# Reading an antibody interface on the Veg protein

The starting design was an antibody Fv that sat across a helix of the Veg protein, the loop after it and the neighbouring strands.

The starting design: VH: QVQLVQSGGGVVQPGRSLKLSCLASGYTSTNYLMNWVKQRPGRGLEWIGRILFESGTIHYNQDFKDRFTISRDKSKNTLYLQMNSLRPEDTAVYYCARRFGNRLLDWGQGTLVTVSS VL: DIQMTQSPSTLSASVGDRVTITCKASENIYQNLSWYQQKPGKAPKLLIYGATSLYTGVPSRFSGSGSGTDFTLTISSLQPDDFATYYCGQFVGNQVTFGQGTKVEVK

The Veg target: MARNALLDIKRSLDGHIGERILLKANGGRRKTVERSGILEETYPSVFVVKLDDDQLFERVSYSYADILTETVELTVCRENEHIRITFVQQ

Predicted starting complex, target first:
Amino acid sequence: MARNALLDIKRSLDGHIGERILLKANGGRRKTVERSGILEETYPSVFVVKLDDDQLFERVSYSYADILTETVELTVCRENEHIRITFVQQ
Amino acid sequence: QVQLVQSGGGVVQPGRSLKLSCLASGYTSTNYLMNWVKQRPGRGLEWIGRILFESGTIHYNQDFKDRFTISRDKSKNTLYLQMNSLRPEDTAVYYCARRFGNRLLDWGQGTLVTVSS
Amino acid sequence: DIQMTQSPSTLSASVGDRVTITCKASENIYQNLSWYQQKPGKAPKLLIYGATSLYTGVPSRFSGSGSGTDFTLTISSLQPDDFATYYCGQFVGNQVTFGQGTKVEVK
Repeated sequence: MARNALLDIKRSLDGHIGERILLKANGGRRKTVERSGILEETYPSVFVVKLDDDQLFERVSYSYADILTETVELTVCRENEHIRITFVQQ
Repeated sequence: QVQLVQSGGGVVQPGRSLKLSCLASGYTSTNYLMNWVKQRPGRGLEWIGRILFESGTIHYNQDFKDRFTISRDKSKNTLYLQMNSLRPEDTAVYYCARRFGNRLLDWGQGTLVTVSS
Repeated sequence: DIQMTQSPSTLSASVGDRVTITCKASENIYQNLSWYQQKPGKAPKLLIYGATSLYTGVPSRFSGSGSGTDFTLTISSLQPDDFATYYCGQFVGNQVTFGQGTKVEVK
């Protein structure tokens, strides 16, 4: 039952809109794809990242399920710390 | 130096319209998450809505969506609040503010709007 | 909608006092809460973000604590510059909701 967990992930990300983030995602064939940019929007099922100017694409999106399953690792980058966004069951 | 400079306030009669402006300067990025906040005299802060400056995507407090419209002009680096069908309870100071994550970091100086006969 | 209940509404204190202000959220907002100070005729000014993080340039006598639904702003030793109105704000659900404010005034 992952519905509450997905909402928890979304609501955690709501507070990081506008912040710089690092994404590590599986790019296929055992490749890890790293992307960085600004968390732009948190829609009901997906979040959108505005990528740094040197990227092929201007924006990417991922689902909250990608975070839950750890298919995508998201780290919020602040000046003094890095915060990995993970699900905490309570 | 980051600054939000507001303009466009004044005294208007009920039922009229007014457009407020907020000029952003000194930012090194154009990906602003900009907000409007209302404060009635002697009252607390009330969020009106926000716009992602780059994309134009907007979220509103439903209490305001009927009569207020947020917009921006990227070439002028300016945020707007269009207020229609004004009522006496709209008398307030209106702030623009830049959001970063879970905080409203930069605030404009505020613009007074007075709605009276 | 997530509601923020701030208490007390008004607080009378003397210089040197320890001041505690609370905000309670109607739903879990995690650490997505910030504290603001406002003086008459001025825009609000950020003090604390992420429930506990002190904003640059804010005196260390200010601190924030809490997570989930219960949050506290503490001024360890009140100074003359601290007489003001304080607000909490939350950022969950693509909305921003403020507490009603706490006016800290001279006893």

All structures were computed rather than measured, and each change in binding reflects how a structure prediction model scored that variant's interface. Numbering runs sequentially along each chain, without an antibody numbering scheme.

The light chain covered the helix. Light-chain E27 formed a salt bridge with target R11, while light-chain Y30 and V92 rested against the same arginine. The third heavy-chain loop, CDR-H3, followed the end of the helix into the next loop, hydrogen-bonding to the backbone of target D14, G15 and I17. On the strands, heavy-chain R50 and H59 held target E41, and light-chain N94 bonded to target T42. Each new design was made from the best one so far, the parent, and compared with it.

## The backbone at the end of the helix

We began with light-chain N32T, and predicted binding was reduced. In the parent, this CDR-L1 asparagine hydrogen-bonded to the backbone of target R11 and lay against target G15. Threonine is also polar, but it is shorter and branches close to the main chain, so it may have been unable to reach the same partner. The model could not place this design reliably, which left its new contacts unknown.

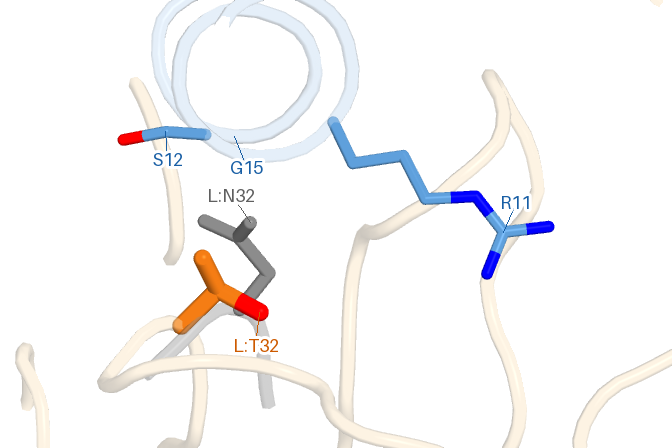
Light-chain N32T, with the old side chain in gray, the new one in orange, and target R11, S12 and G15 in blue. Here and below, any dashes link polar atoms that lie close in one sampled model; the text goes by what most predictions agree on, which may be fewer bonds.

Heavy-chain G101L came out far behind in the prediction. The glycine, in CDR-H3, had made a backbone-to-backbone hydrogen bond with target I17. With no side chain, glycine allows close approach and unusual backbone angles, and leucine plausibly interfered with one or both. That remained an inference, since no trustworthy arrangement of the complex emerged.

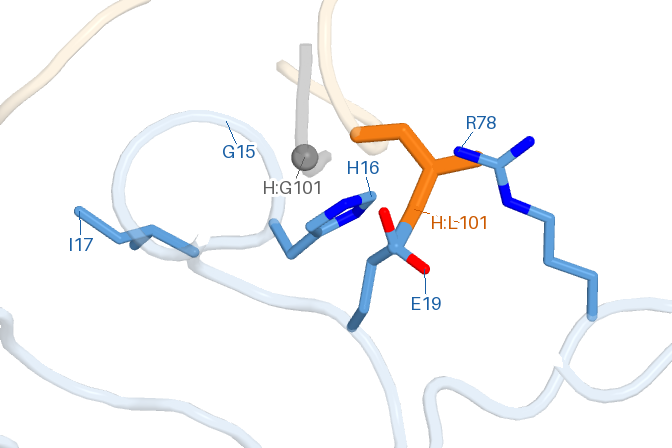
Heavy-chain G101L beside target G15, H16, I17, E19 and R78.

Heavy-chain R99L, in the same loop, was predicted to be very damaging. The arginine had donated a hydrogen bond to the backbone of target D14, something a leucine side chain cannot do. Losing that anchor was a likely cause, although here too the docking was uncertain. The starting design remained the parent.

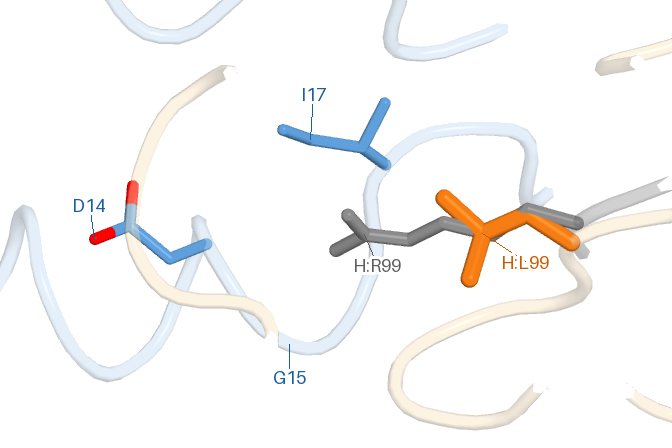
Heavy-chain R99L with target D14, G15 and I17.

## The heavy-chain edge over the strands

The next design carried heavy-chain S29D+N31Y, and predicted binding improved. Both replacements lay in CDR-H1, where position 29 had no lasting contact with the target as either serine or aspartate. At position 31, the asparagine had only grazed target I38 and E40, whereas the tyrosine lay against target K50. An aromatic ring can make a good surface for the hydrocarbon stem of a lysine, but neither replacement was tested alone, so the credit could not be assigned. Both went into the new parent.

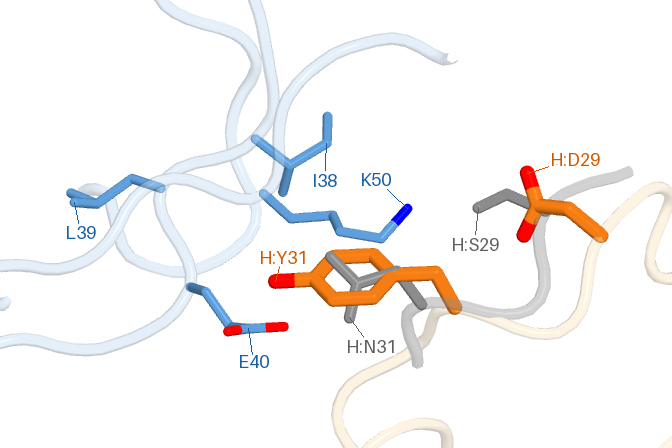
Heavy-chain S29D+N31Y with target I38, L39, E40 and K50.

With heavy-chain Y31D+E54D, predicted binding was essentially unchanged. Heavy-chain D31 traded the ring's packing for a salt bridge with target K50, but came close to the negative charge of target E40. In CDR-H2, D54 kept the glutamate's salt bridge to target R59 and added one to target K50, while staying near target E40 and E58. On a surface of such mixed charge, the new attractions may have been offset by repulsion and lost packing. The pair was not retained.

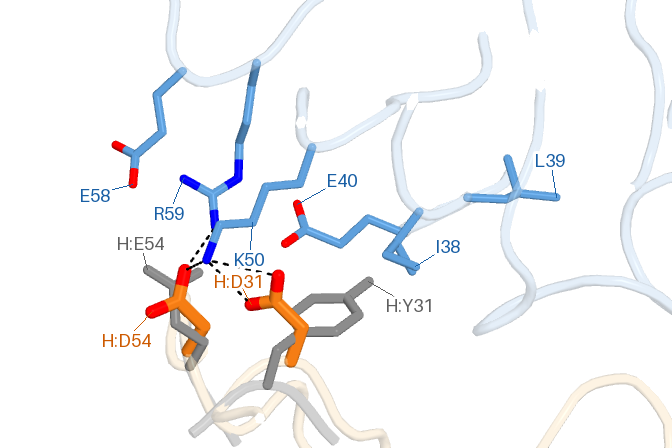
Heavy-chain Y31D+E54D among target I38, E40, K50, E58 and R59.

## Around the helix and its neighbouring strands

Light-chain N28M was predicted to be harmless. The CDR-L1 asparagine had only brushed target R11, and with methionine the binder's backbone at this position formed a hydrogen bond to that arginine. The bond made no use of the hydrophobic side chain and brought no clear gain, so the parent kept its asparagine.

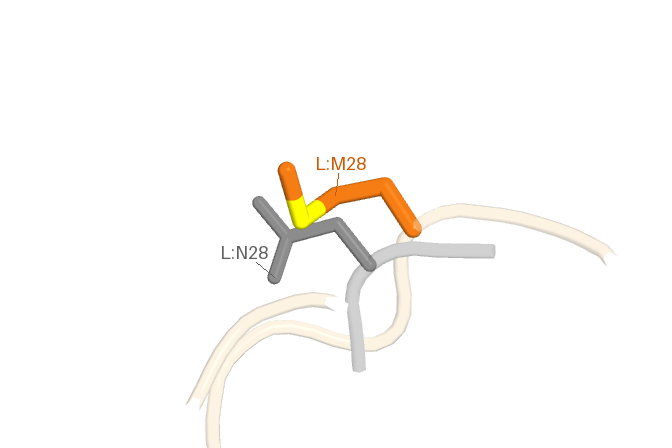
Light-chain N28M, with no target residue near enough to be drawn.

Heavy-chain N102S came out level with the parent. Both residues made the same backbone-to-backbone hydrogen bond from CDR-H3 to target G15, and the serine exchanged the asparagine's packing there for a further hydrogen bond. Elsewhere, light-chain Y30 and N32 picked up contacts with target S12. The preserved backbone pairing probably explained why a smaller polar residue fitted, but the replacement was not carried forward.

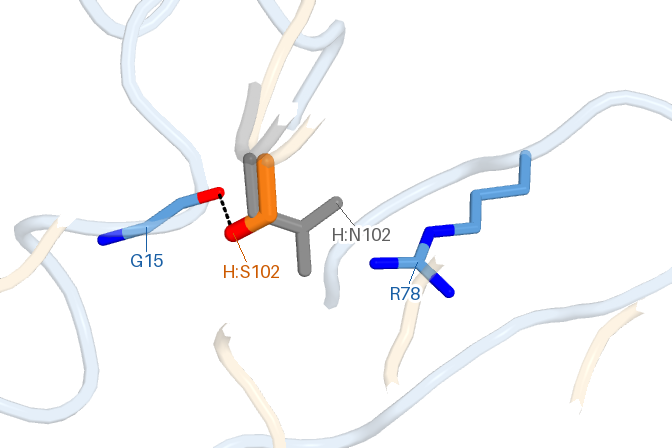
Heavy-chain N102S near target G15 and R78.

Heavy-chain F100R was superior by the score. The CDR-H3 phenylalanine had rested on target G18 and E19. The arginine still lay against target E19, but it was another residue, heavy-chain R103, that gained a salt bridge to this glutamate. Light-chain Y30 and N32 also gained contacts with target S12, though those had appeared in the previous design without benefit. The likelier explanation was therefore a loop better matched to the acidic side chain of target E19. This design became the parent.

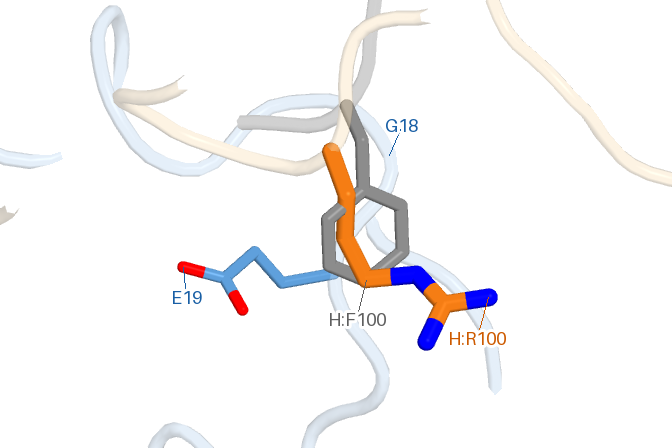
Heavy-chain F100R beside target G18 and E19.

Light-chain N28T left predicted binding about where it was. The asparagine's faint touch on target R11 gave way to a threonine with no consistent target contact. Together with the methionine result, this suggested that the side chain here contributed little. The parent stood.

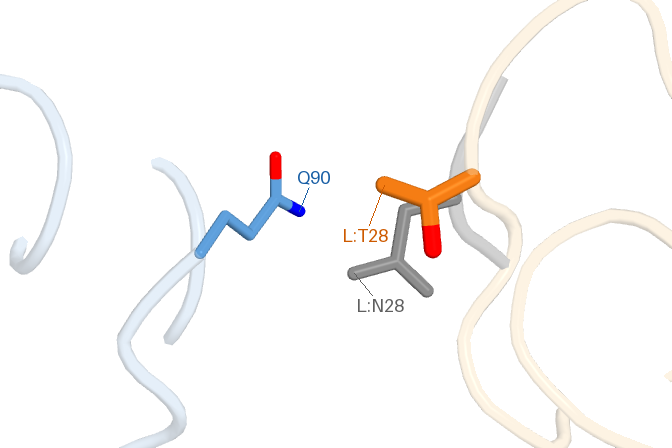
Light-chain N28T shown with target Q90.

Light-chain S53R, in CDR-L2, was predicted to be tolerated, with no real gain. The serine had scarcely reached target E81. The longer arginine formed a salt bridge with it, but also brought its positive charge close to target R78. Those effects may have cancelled, and exposed salt bridges often contribute little in any case. The serine stayed.

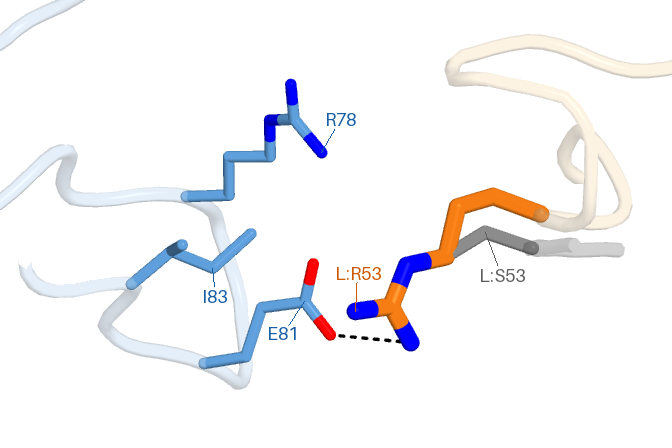
Light-chain S53R with target R78, E81 and I83.

The design with light-chain Y30I came out ahead in the prediction. The CDR-L1 tyrosine had hydrogen-bonded to target D8 and spread across target D8, R11 and S12. Isoleucine kept only the packing against the latter two. Light-chain Y49 also lost its contact with target R78, while light-chain N28 gained a backbone hydrogen bond to target R11, a kind of bond that had brought no gain in the methionine design. A compact hydrophobic side chain may have let the loop settle better on the helix, but the contacts alone did not explain the improvement. The isoleucine was carried forward.

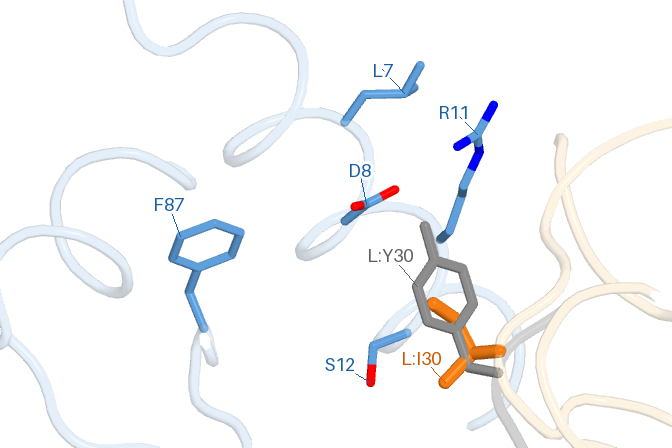
Light-chain Y30I with target L7, D8, R11, S12 and F87.

## The charged patch on the strands

Heavy-chain E54D, now on its own, made no appreciable difference to predicted binding. In this parent, the glutamate had no persistent target contact. The aspartate formed salt bridges with target K50 and R59, but sat near the like charge of target E40. As in the earlier paired design, attraction on this patch seemed to come with a matching cost, and the replacement was left behind.

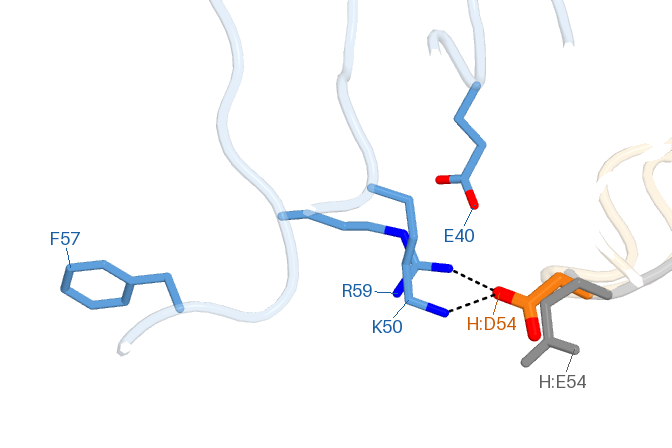
Heavy-chain E54D among target E40, K50, F57 and R59.

## The surface around target D14 and G15

Light-chain N32F was predicted to be harmful. By now the asparagine hydrogen-bonded to the backbone of target R11 and S12, as well as touching target G15. Phenylalanine covered target S12, G15 and H16 but could make no such bonds, and heavy-chain N102 lost its packing against target G15. Since both a shorter polar residue and a larger nonpolar one had fallen behind here, the position appeared to need asparagine's combination of reach and hydrogen bonding. The parent was kept.

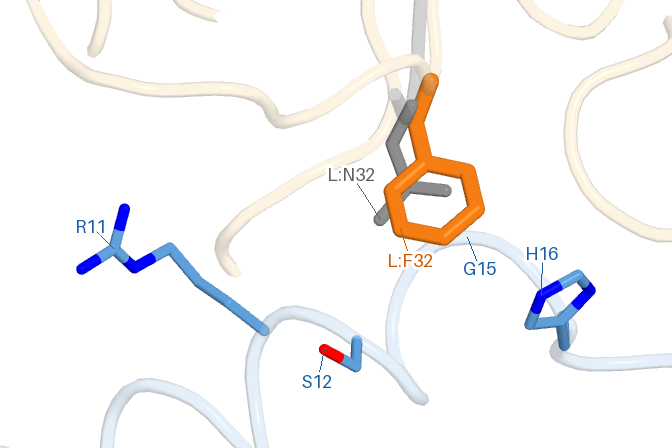
Light-chain N32F beside target R11, S12, G15 and H16.

Predicted binding was reduced by heavy-chain R99K. Lysine preserved the positive charge, yet it lost the hydrogen bond to the backbone of target D14 and only skimmed target D14 and I17. Read alongside the leucine design, this suggested that charge was not enough, and that arginine's longer reach and flat, hydrogen-donating guanidinium group mattered. The arginine remained.

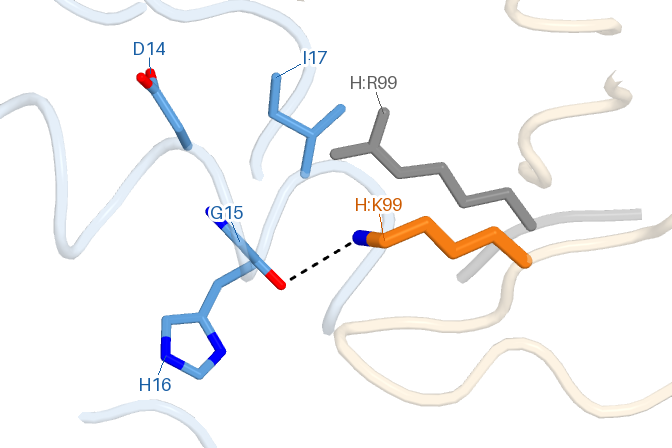
Heavy-chain R99K with target D14, G15, H16 and I17.

Light-chain F91L, in CDR-L3, was inferior by the score. The phenylalanine had made only slight contact with target D14 and G15, and the leucine just brushed target D14. The clearer changes were nearby: light-chain N32 lost its packing against target G15, and light-chain N94 lost a hydrogen bond to target T42. The ring probably helped hold those residues in position, and it was retained.

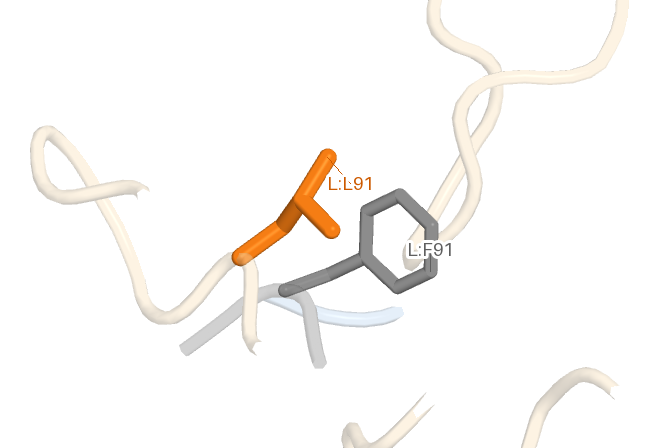
Light-chain F91L, with no target residue within drawing distance.

## The interface as a whole

The best design combined heavy-chain S29D+N31Y+F100R with light-chain Y30I. It came out far ahead of the starting design in the prediction, although its modelled interface was only moderately confident. In that model, heavy-chain Y31 rested against target I38 rather than target K50, so the ring's exact partner was uncertain.

The final design: VH: QVQLVQSGGGVVQPGRSLKLSCLASGYTDTYYLMNWVKQRPGRGLEWIGRILFESGTIHYNQDFKDRFTISRDKSKNTLYLQMNSLRPEDTAVYYCARRRGNRLLDWGQGTLVTVSS VL: DIQMTQSPSTLSASVGDRVTITCKASENIIQNLSWYQQKPGKAPKLLIYGATSLYTGVPSRFSGSGSGTDFTLTISSLQPDDFATYYCGQFVGNQVTFGQGTKVEVK

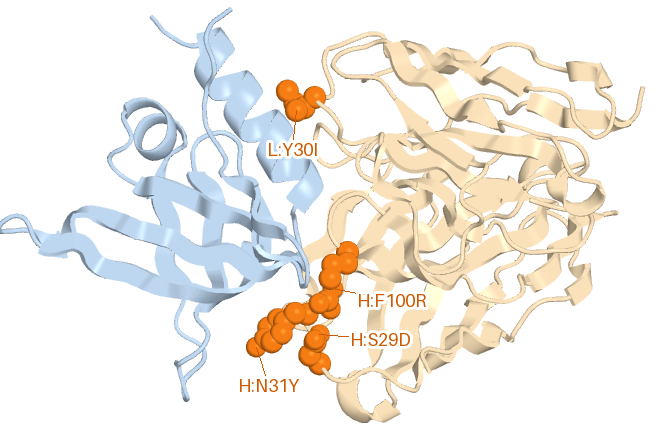
The whole final complex, with the target in pale blue, the binder in pale orange and the side chains that differ from the start as orange spheres.

So what did this target want from a binder? Above all, the predictions favored a close, hydrogen-bonded fit to the target backbone from R11 to I17. That meant arginine at heavy-chain 99, glycine at heavy-chain 101 and asparagine at light-chain 32, apparently supported by phenylalanine at light-chain 91. Either asparagine or serine served at heavy-chain 102. The polar contacts from light-chain E27 to target R11, heavy-chain R50 and H59 to target E41, and light-chain N94 to target T42 were still present at the end, though those positions were never varied.

Around that core, the predictions favored a compact hydrophobic side chain at light-chain 30, arginine at heavy-chain 100 near target E19, and tyrosine at heavy-chain 31 together with aspartate at heavy-chain 29. They were indifferent to the replacements at light-chain 28, and to new salt bridges that also placed a charge beside its like. They argued against adding bulk where the backbones met, shortening the side chains that reached the target backbone, and trimming a supporting ring merely because it hardly touched the target.